Biochemist: This site asks a binder to cover an oily helical face while accommodating the charges and backbone groups of the loops beside it. The target is an RNase H type-1 domain-containing protein from Triticinae, possibly just one domain of it.

Target sequence: MGIIALTYNFVNASSSKASMKKGGWHCPPRGFVKLNVDASFDHDMLKGTMGAVLRDDKGRFIAGRNEKIDHCADVLMAEALALKFGLTLAQRAGCNRLIINSDNLEVIETMQDGGQSTGAAAAIFDDCFHYACDFIVTRFEHCNREANRVAHELAKLARFSSTSDWFEEPINEIVLFLTNDVLIISNE

Starting minibinder, 67 residues: MKKPLTLEEFVEAFKALIERGKSGEVSKEEARDEAEDLLQRLSEEDIIKFYREYQDLITEYVDVQQQ

Predicted structure:
């Protein structure tokens, strides 16, 4: 069975047409996994950190990952690296249908346009598009900072530790934010 | 004035909140507000225990909120 199923990004107006929802994180639709990615960038040192988290359609933690970025030209490059990092985590977790969120609008718009980019991040976006084609369905959506809090906290923790991956059991440092995301924040 | 809750007290209140949401006694928005109040009264240690030990309840709550 060679279903390399058509993997496609739904470039559609739904995510750009509706006012972006305020008030936080939402569960993905049934059968989807949501990937949140975030990066920090140190303008003076040209370094950063990145974090990624996967949660199922009931908001349950699937996997998380963080890492330092040793060399990075700008914030867009850091965010593109975080996206690539998150997509590889989703592949390792065996996800087939993804909603991908970033609070960086340029990252989302670039991927909605097939990953085409110029500048320092161009090769990274090419890689992201290639990885995205391995999933049955991907959908790239911009989110606000409050909806991206867990990924942000994972990126922040990377300042003080080496690269870490977590499968099935989240670290305590993010559990409060995982709990808030599902109990307090509306799911439509 | 709201006092701190033990984990047992929180779980009992949270189960009741879920049932009130199922019956329509509280709206989804009201349930979210009550869940926030309940979480604020629980220690961080007990929030972690709740998350790890009561995933079935969390899923039930999410199911109600998704309806």
């Amino acid at each position: 069975m060679g279903i390399i199923a058509l993997t496609y990004n739904f470039v559609n107006a739904s995510s750009s047409k509706a006012s972006m929802k305020k008030g936080g994180w939402h569960c993905p639709p049934r059968g989807f996994v949501k990937l949140n990615v975030d990066a920090s960038f140190d303008h003076d040192m040209l370094k950063g950190t990145m974090g990624a988290v996967l949660r199922d359609d009931k908001g349950r933690f699937i996997a998380g990952r963080n890492e330092k970025i040793d060399h990075c030209a700008d914030v867009l490059m850091a965010e593109a690296l975080a996206l690539k990092f998150g997509l590889t985590l989703a592949q390792r977790a065996g996800c087939n249908r993804l909603i991908i969120n970033s609070d960086n609008l340029e990252v989302i718009e670039t991927m909605q346009d097939g990953g085409q980019s110029t500048g320092a991040a161009a090769a990274i976006f090419d890689d992201c598009f290639h990885y995205a084609c391995d999933f049955i369905v991907t959908r790239f959506e911009h989110c606000n900072r409050e909806a991206n809090r867990v990924a942000h906290e994972l990126a922040k923790l990377a300042r003080f530790s080496s690269t870490s991956d977590w499968f099935e059991e989240p670290i305590n440092e993010i559990v409060l934010f995982l709990t808030n995301d599902v109990l307090i924040i509306s799911n439509e | 004035m709201k006092k701190p809750l033990t984990l047992e007290e929180f779980v009992e209140a949270f189960k009741a909140l879920i049932e009130r949401g199922k019956s329509g006694e509280v709206s989804k928005e009201e349930a979210r507000d009550e869940a926030e109040d309940l979480l604020q009264r629980l220690s961080e240690e007990d929030i972690i225990k709740f998350y790890r030990e009561y995933q079935d309840l969390i899923t039930e709550y999410v199911d109600v909120q998704q309806q």

How do they meet?

Structural biologist: The binder's third helix lies along target Val175, Leu176, Leu178 and Thr179 and reaches the loop around Lys58, while all three helices approach target Leu183 or Ile184. Every structure and outcome here is a computed estimate, not a measurement.

Biochemist: Each round is compared with the running best, initially the starting design. True or false: Y51T would cost the binder some binding.

Structural biologist: True, the predicted loss is large. Binder Tyr51 spreads across target Pro170, Val175 and Leu178. Threonine keeps only Val175 of these, though it hydrogen-bonds to Thr179, and binder Gln55 gains contact with target Arg60. Apparently these additions cannot replace a broad ring covering a nonpolar patch.

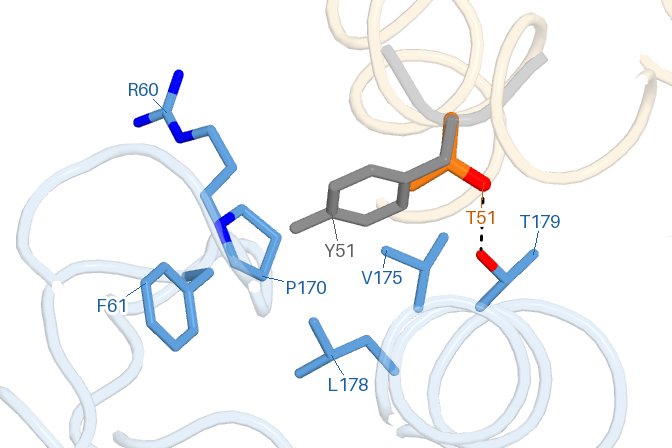
Y51T near target Pro170, Val175, Leu178 and Thr179, with the old side chain gray, the new one orange and target residues blue. Dashes in these pictures mark polar contacts in a single prediction; some don't hold up in repeat predictions, and the text doesn't count them.

Biochemist: Is my colleague right that F14Y binds more poorly than the running best?

Structural biologist: Yes, according to the prediction. Either ring at binder position 14 rests against target Leu183, so the contacts don't explain it. Perhaps the added hydroxyl is costly to bury in oily surroundings.

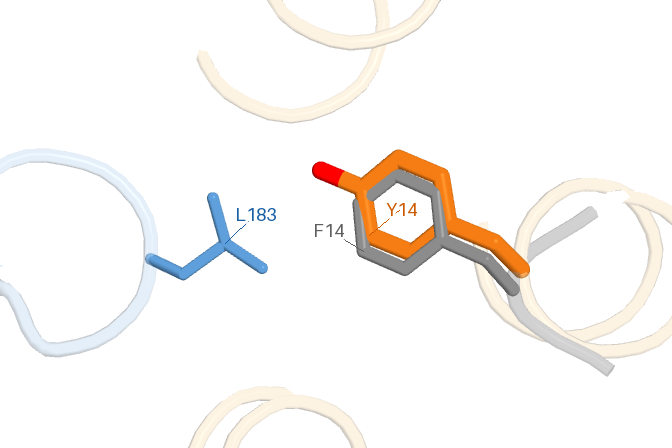
F14Y beside target Leu183.

Biochemist: Does Y51F do anything to binding at all?

Structural biologist: Not really; it is predicted to be neutral, and Tyr51 stays. Phenylalanine covers the same target residues, Pro170, Val175 and Leu178. Together with the threonine result, that suggests the ring matters more than the hydroxyl in this design.

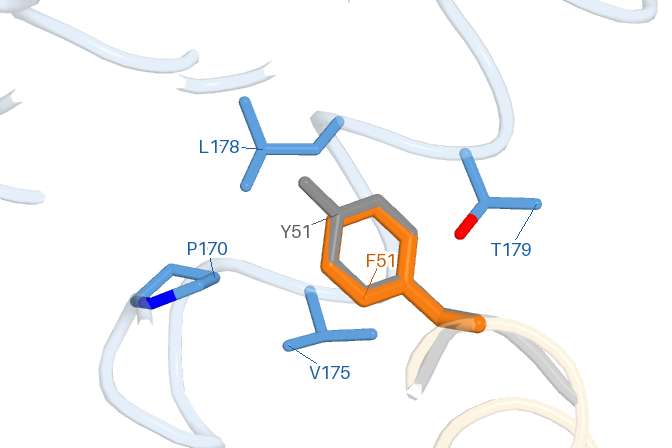
Y51F with target Pro170, Val175, Leu178 and Thr179, the old binder overlaid on the new pose.

Biochemist: Say what F50Y does to the interaction.

Structural biologist: It loosens the modelled interaction. Binder residue 50 only grazes target Leu183 before and after, which offers no explanation. The hydroxyl might disturb the binder's own packing.

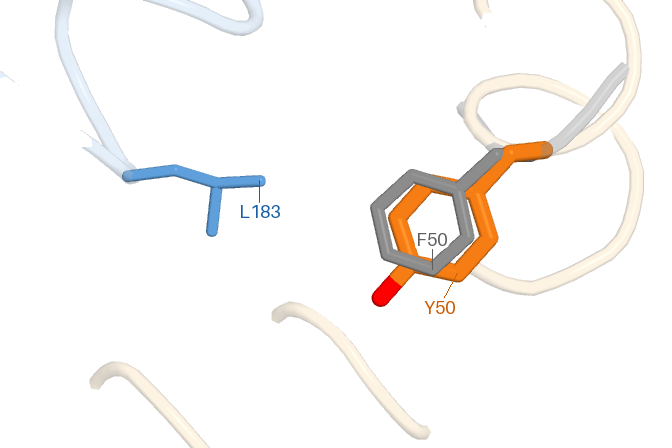
F50Y near target Leu183.

Biochemist: True or false: F14W, K28E and Y61A together would cost binding.

Structural biologist: True, much of the predicted binding goes. Binder Tyr61 leans on target Leu183 and hydrogen-bonds to its backbone, whereas alanine hardly reaches it. Trp14 still meets Leu183, residue 28 has no lasting target contact in either form, and binder Leu39 leaves target Thr179. Losing Tyr61 is a plausible cause, but the mutations cannot be separated.

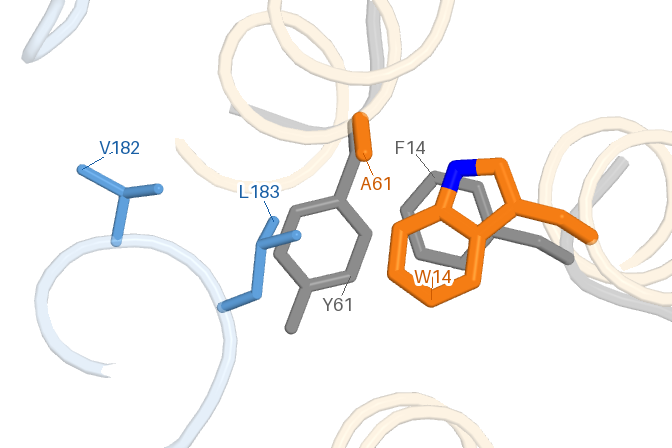
Y61A and F14W with target Val182 and Leu183.

Biochemist: My colleague thinks I47V binds more poorly than the running best. Your opinion?

Structural biologist: No, computed binding is comparable, and Ile47 stays. Valine is a carbon shorter but still branched and nonpolar, and it keeps the contacts with target Leu176 and Thr179.

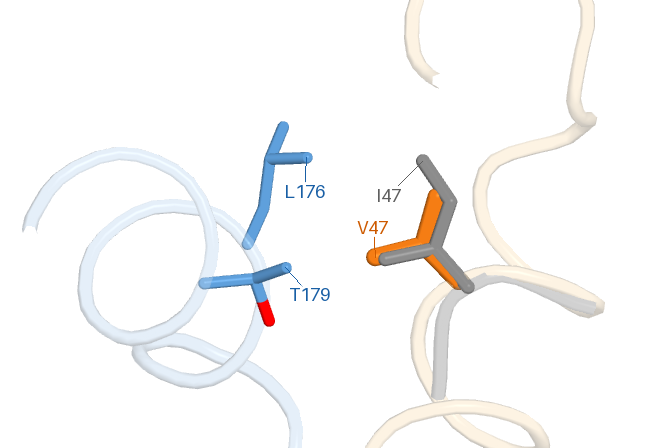
I47V against target Leu176 and Thr179.

Biochemist: Do F14H, I47G and Y51M together affect binding?

Structural biologist: Yes, they greatly weaken it in the prediction. The original side chains cover the target helix from Val175 to Leu183. The variant cannot be placed reliably, so its contacts are unknown. Histidine adds polarity, glycine removes a side chain and can destabilize a helix, and methionine replaces a flat ring with a flexible chain; any could contribute.

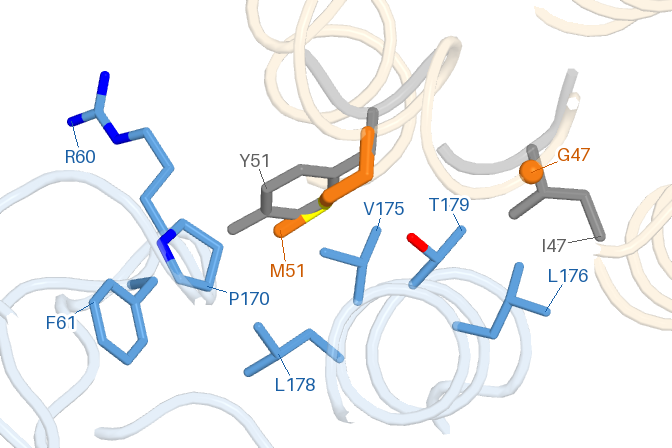
Y51M and I47G near target Pro170, Val175, Leu176, Leu178 and Thr179.

Biochemist: Say what F14Y, R32D and I48E do together.

Structural biologist: They sharply loosen the predicted interaction and leave the binder's placement uncertain. In the running best, Phe14 meets target Leu183, Arg32 meets Ile184, and Ile48 meets Asn172 and Val175. F14Y is already unfavorable alone, and carboxylates probably suit those largely nonpolar partners poorly.

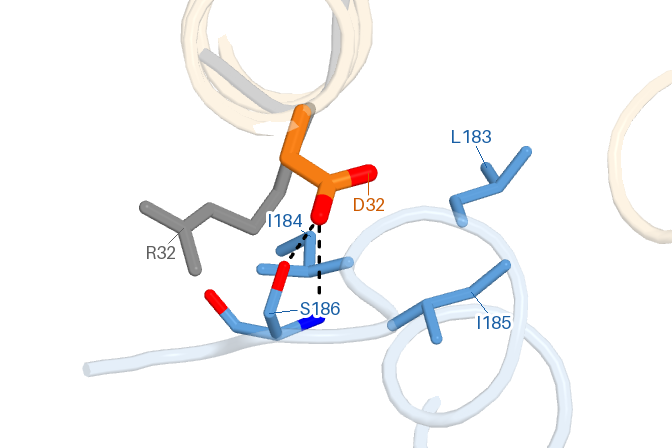
R32D near target Leu183, Ile184, Ile185 and Ser186.

Biochemist: True or false: E36F, T59P and Q66N would cost binding.

Structural biologist: True, with a large predicted loss and no dependable model of the complex. Beforehand, binder Glu36 touches target Ile184, Thr59 touches Lys58, and Gln66 hydrogen-bonds to Lys58 and the Asp57 backbone. Proline could break the third helix, and asparagine has less reach than glutamine, but neither is tried alone.

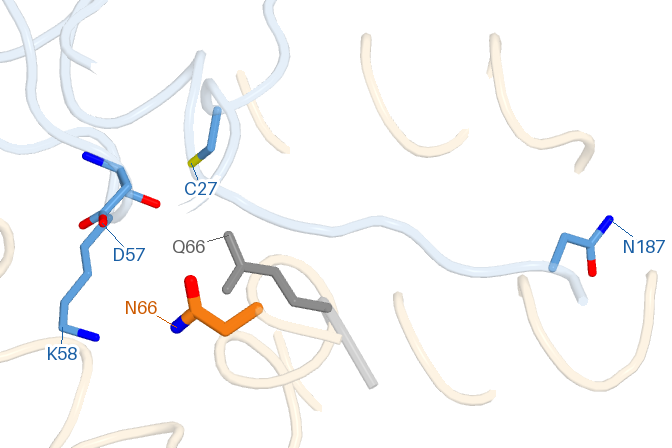
Q66N near target Cys27, Asp57, Lys58 and Asn187.

Biochemist: Would my colleague be right that F14Y, R32M and R52H together bind more poorly?

Structural biologist: Yes, far more poorly in the model. Tyr14 stays against target Leu183, but Met32 only brushes Leu183 and Ile184, where arginine lies against Ile184. His52 keeps the hydrogen bond to target Asn172 and trades one to the Pro170 backbone for one to Glu169. F14Y may explain part of the loss; the other shares are unclear.

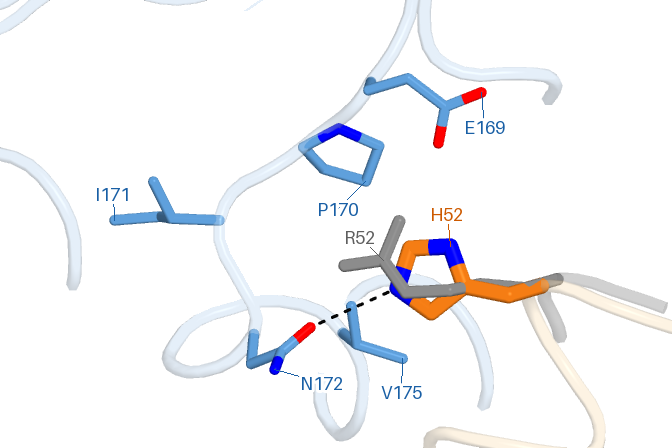
R52H near target Glu169, Pro170 and Asn172.

Biochemist: Does Q55Y do anything to binding?

Structural biologist: Yes, it strengthens predicted binding and becomes the running best. Binder Gln55 scarcely reaches target Arg60. Tyrosine lies against that residue and hydrogen-bonds to the backbone of Lys58, Gly59 and Arg60. Binder Tyr51 also gains a hydrogen bond to the target's Phe61 backbone, and Ile58 gains contact with Val182. A rigid ring with a polar tip seems well suited to this loop, offering both surface and a partner for its backbone.

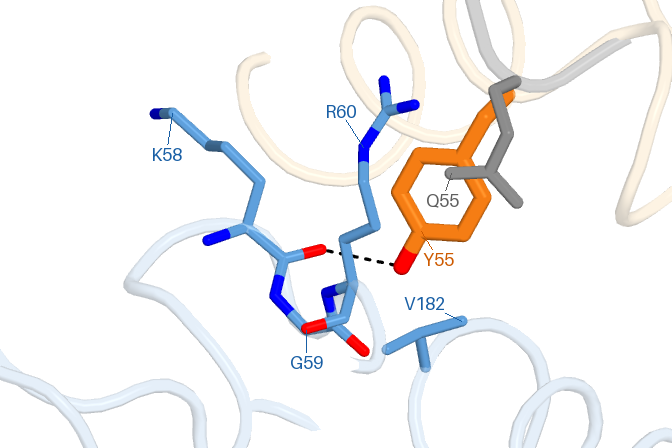
Q55Y with target Lys58, Gly59, Arg60 and Val182.

Biochemist: Say what I48A does, with Tyr55 now in place.

Structural biologist: The interaction is predicted to loosen. Binder Ile48 fits against target Asn172 and Val175, which alanine only skims. Binder Leu39 picks up target Leu176, while Ile47 loses Thr179. Position 48 probably needs more bulk than a methyl group.

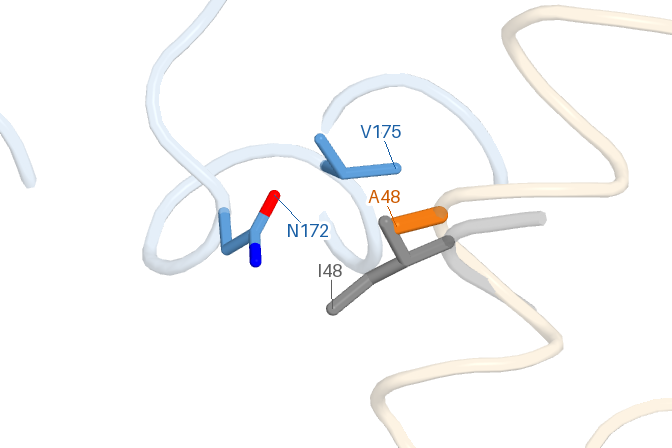
I48A beside target Asn172 and Val175.

Biochemist: True or false: R52L would cost binding.

Structural biologist: False; predicted binding is retained, though Arg52 stays. In the running best it forms a salt bridge with target Glu169 and hydrogen-bonds to Asn172 and the Pro170 backbone. Leucine simply rests on Glu169, and binder Ile47 again loses Thr179. Those polar bonds may add little because water competes for the same groups.

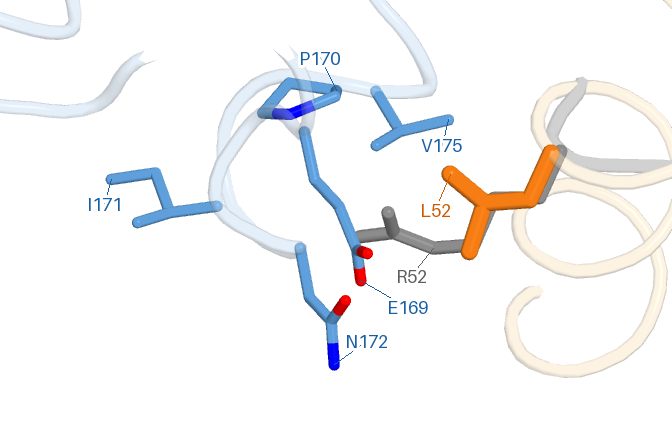
R52L near target Glu169, Pro170 and Asn172.

Biochemist: My colleague expects A35L, I48V and Y51F together to bind more poorly. Do you agree?

Structural biologist: Yes, the computed drop is large, and no trustworthy arrangement emerges. Leucine might crowd target Leu183, which binder Ala35 just reaches, and valine offers Asn172 and Val175 less surface. Y51F is neutral in the starting design, but here it removes the hydroxyl available to bond with the target's Phe61 backbone. No single mutation can be blamed.

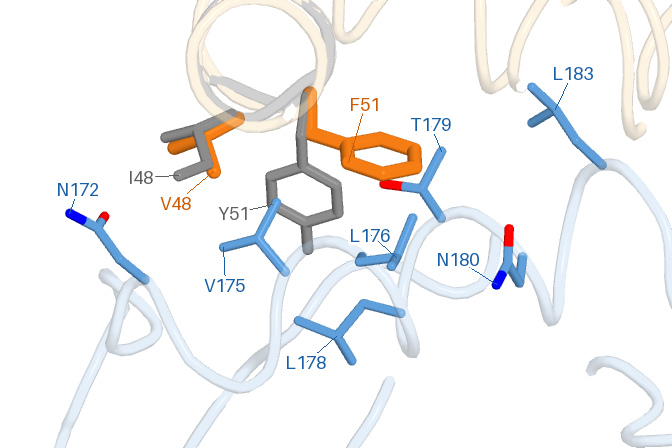
Y51F and I48V near target Asn172, Val175 and Leu178, the variant overlaid on the earlier design's pose.

Biochemist: Does I58Y change binding at all?

Structural biologist: Yes, it weakens predicted binding greatly. Tyrosine still meets target Val182 and Leu183, and binder Val62 gains Val182. However, binder Tyr55 loses its hydrogen bonds to the target's Lys58 and Gly59 backbone, and Thr59 loses contact with Lys58. The larger ring appears to nudge the helix away from that loop.

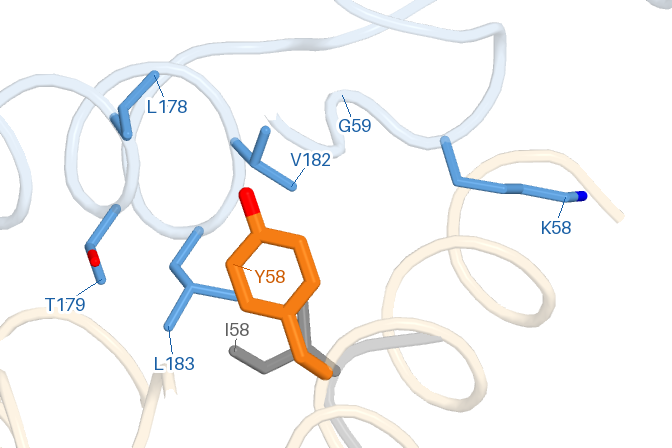
I58Y with target Lys58, Gly59, Val182 and Leu183, the old binder overlaid on the new pose.

Biochemist: Say what L39F, F50N and Q65L do together.

Structural biologist: They loosen the predicted interaction severely, leaving the new contacts unknown. Binder Leu39 sits against target Thr179 and Leu183, while Phe50 and Gln65 only graze Leu183 and Asn187, respectively. Phe39 could crowd the interface, or polar Asn50 could unsettle the binder's core, which would fit the F50Y result.

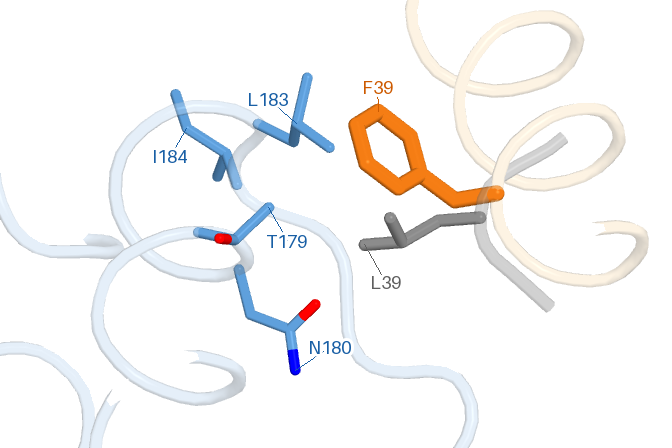
L39F near target Thr179, Asn180, Leu183 and Ile184.

Biochemist: True or false: E36K, L39K and Q66V would cost binding.

Structural biologist: False; the binder gains predicted binding, and this becomes the running best. Lys36 gives up glutamate's contact with target Ile184. Lys39 keeps Leu183 and trades Thr179 for Asn180, plausibly because lysine offers a hydrocarbon stem with a tip that tolerates polar surroundings. Gln66 has only glancing contacts in the Tyr55 design, whereas Val66 nestles against target Ile185 and its backbone hydrogen-bonds to Asn187. Binder Ala35 also settles onto Leu183. The credit belongs to the set.

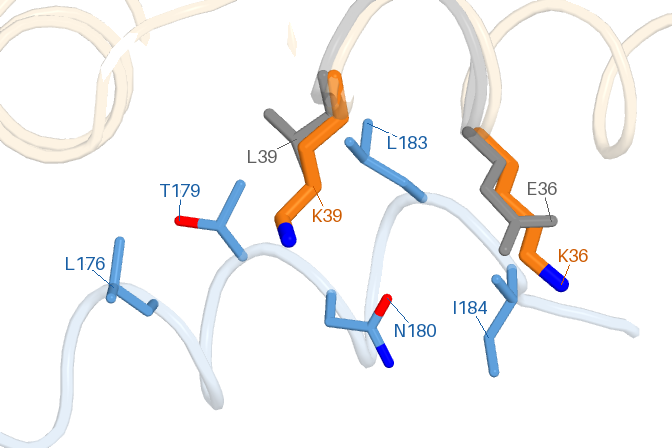
L39K and E36K near target Thr179, Asn180, Leu183 and Ile184.

Biochemist: Which design is best overall?

Structural biologist: The one carrying Q55Y, E36K, L39K and Q66V. It is predicted to bind better than the start, and its interface is modelled with confidence.

Final sequence: MKKPLTLEEFVEAFKALIERGKSGEVSKEEARDEAKDLKQRLSEEDIIKFYREYYDLITEYVDVQVQ

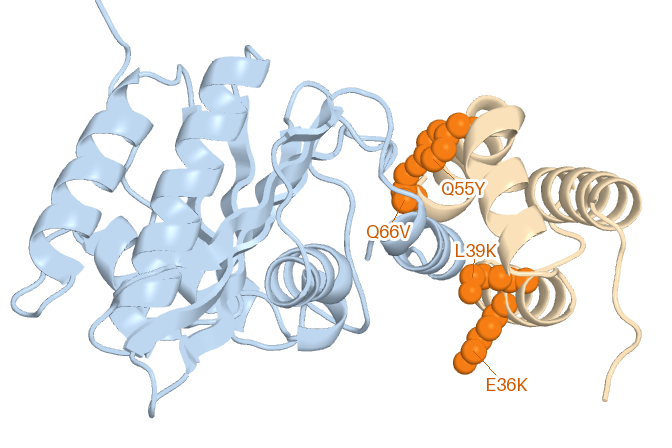
The whole final complex, with the target pale blue, the binder pale orange and side chains that differ from the start as orange spheres.

Biochemist: So what does this target want from a binder?

Structural biologist: The predictions favor nonpolar coverage of its helix: an aromatic ring at binder position 51 over Pro170, Val175 and Leu178, isoleucine or valine at 47, isoleucine at 48 and 58, and phenylalanine at 14 and 50. Tyr61 also holds target Leu183, though its role is never isolated.

At the target's Lys58 to Arg60 loop, they favor binder Tyr55 bonding to the backbone, accompanied in the final model by salt bridges from binder Asp56 to Arg60 and Asp63 to Lys58. Lys36, Lys39 and Val66 are favored as a group, while position 52 accepts leucine as well as arginine.

They argue against small side chains at 48 or 51, added hydroxyls at 14 or 50, and a bulky ring at 58. Glycine or proline in the third helix also looks risky, though that evidence comes only from combined mutations.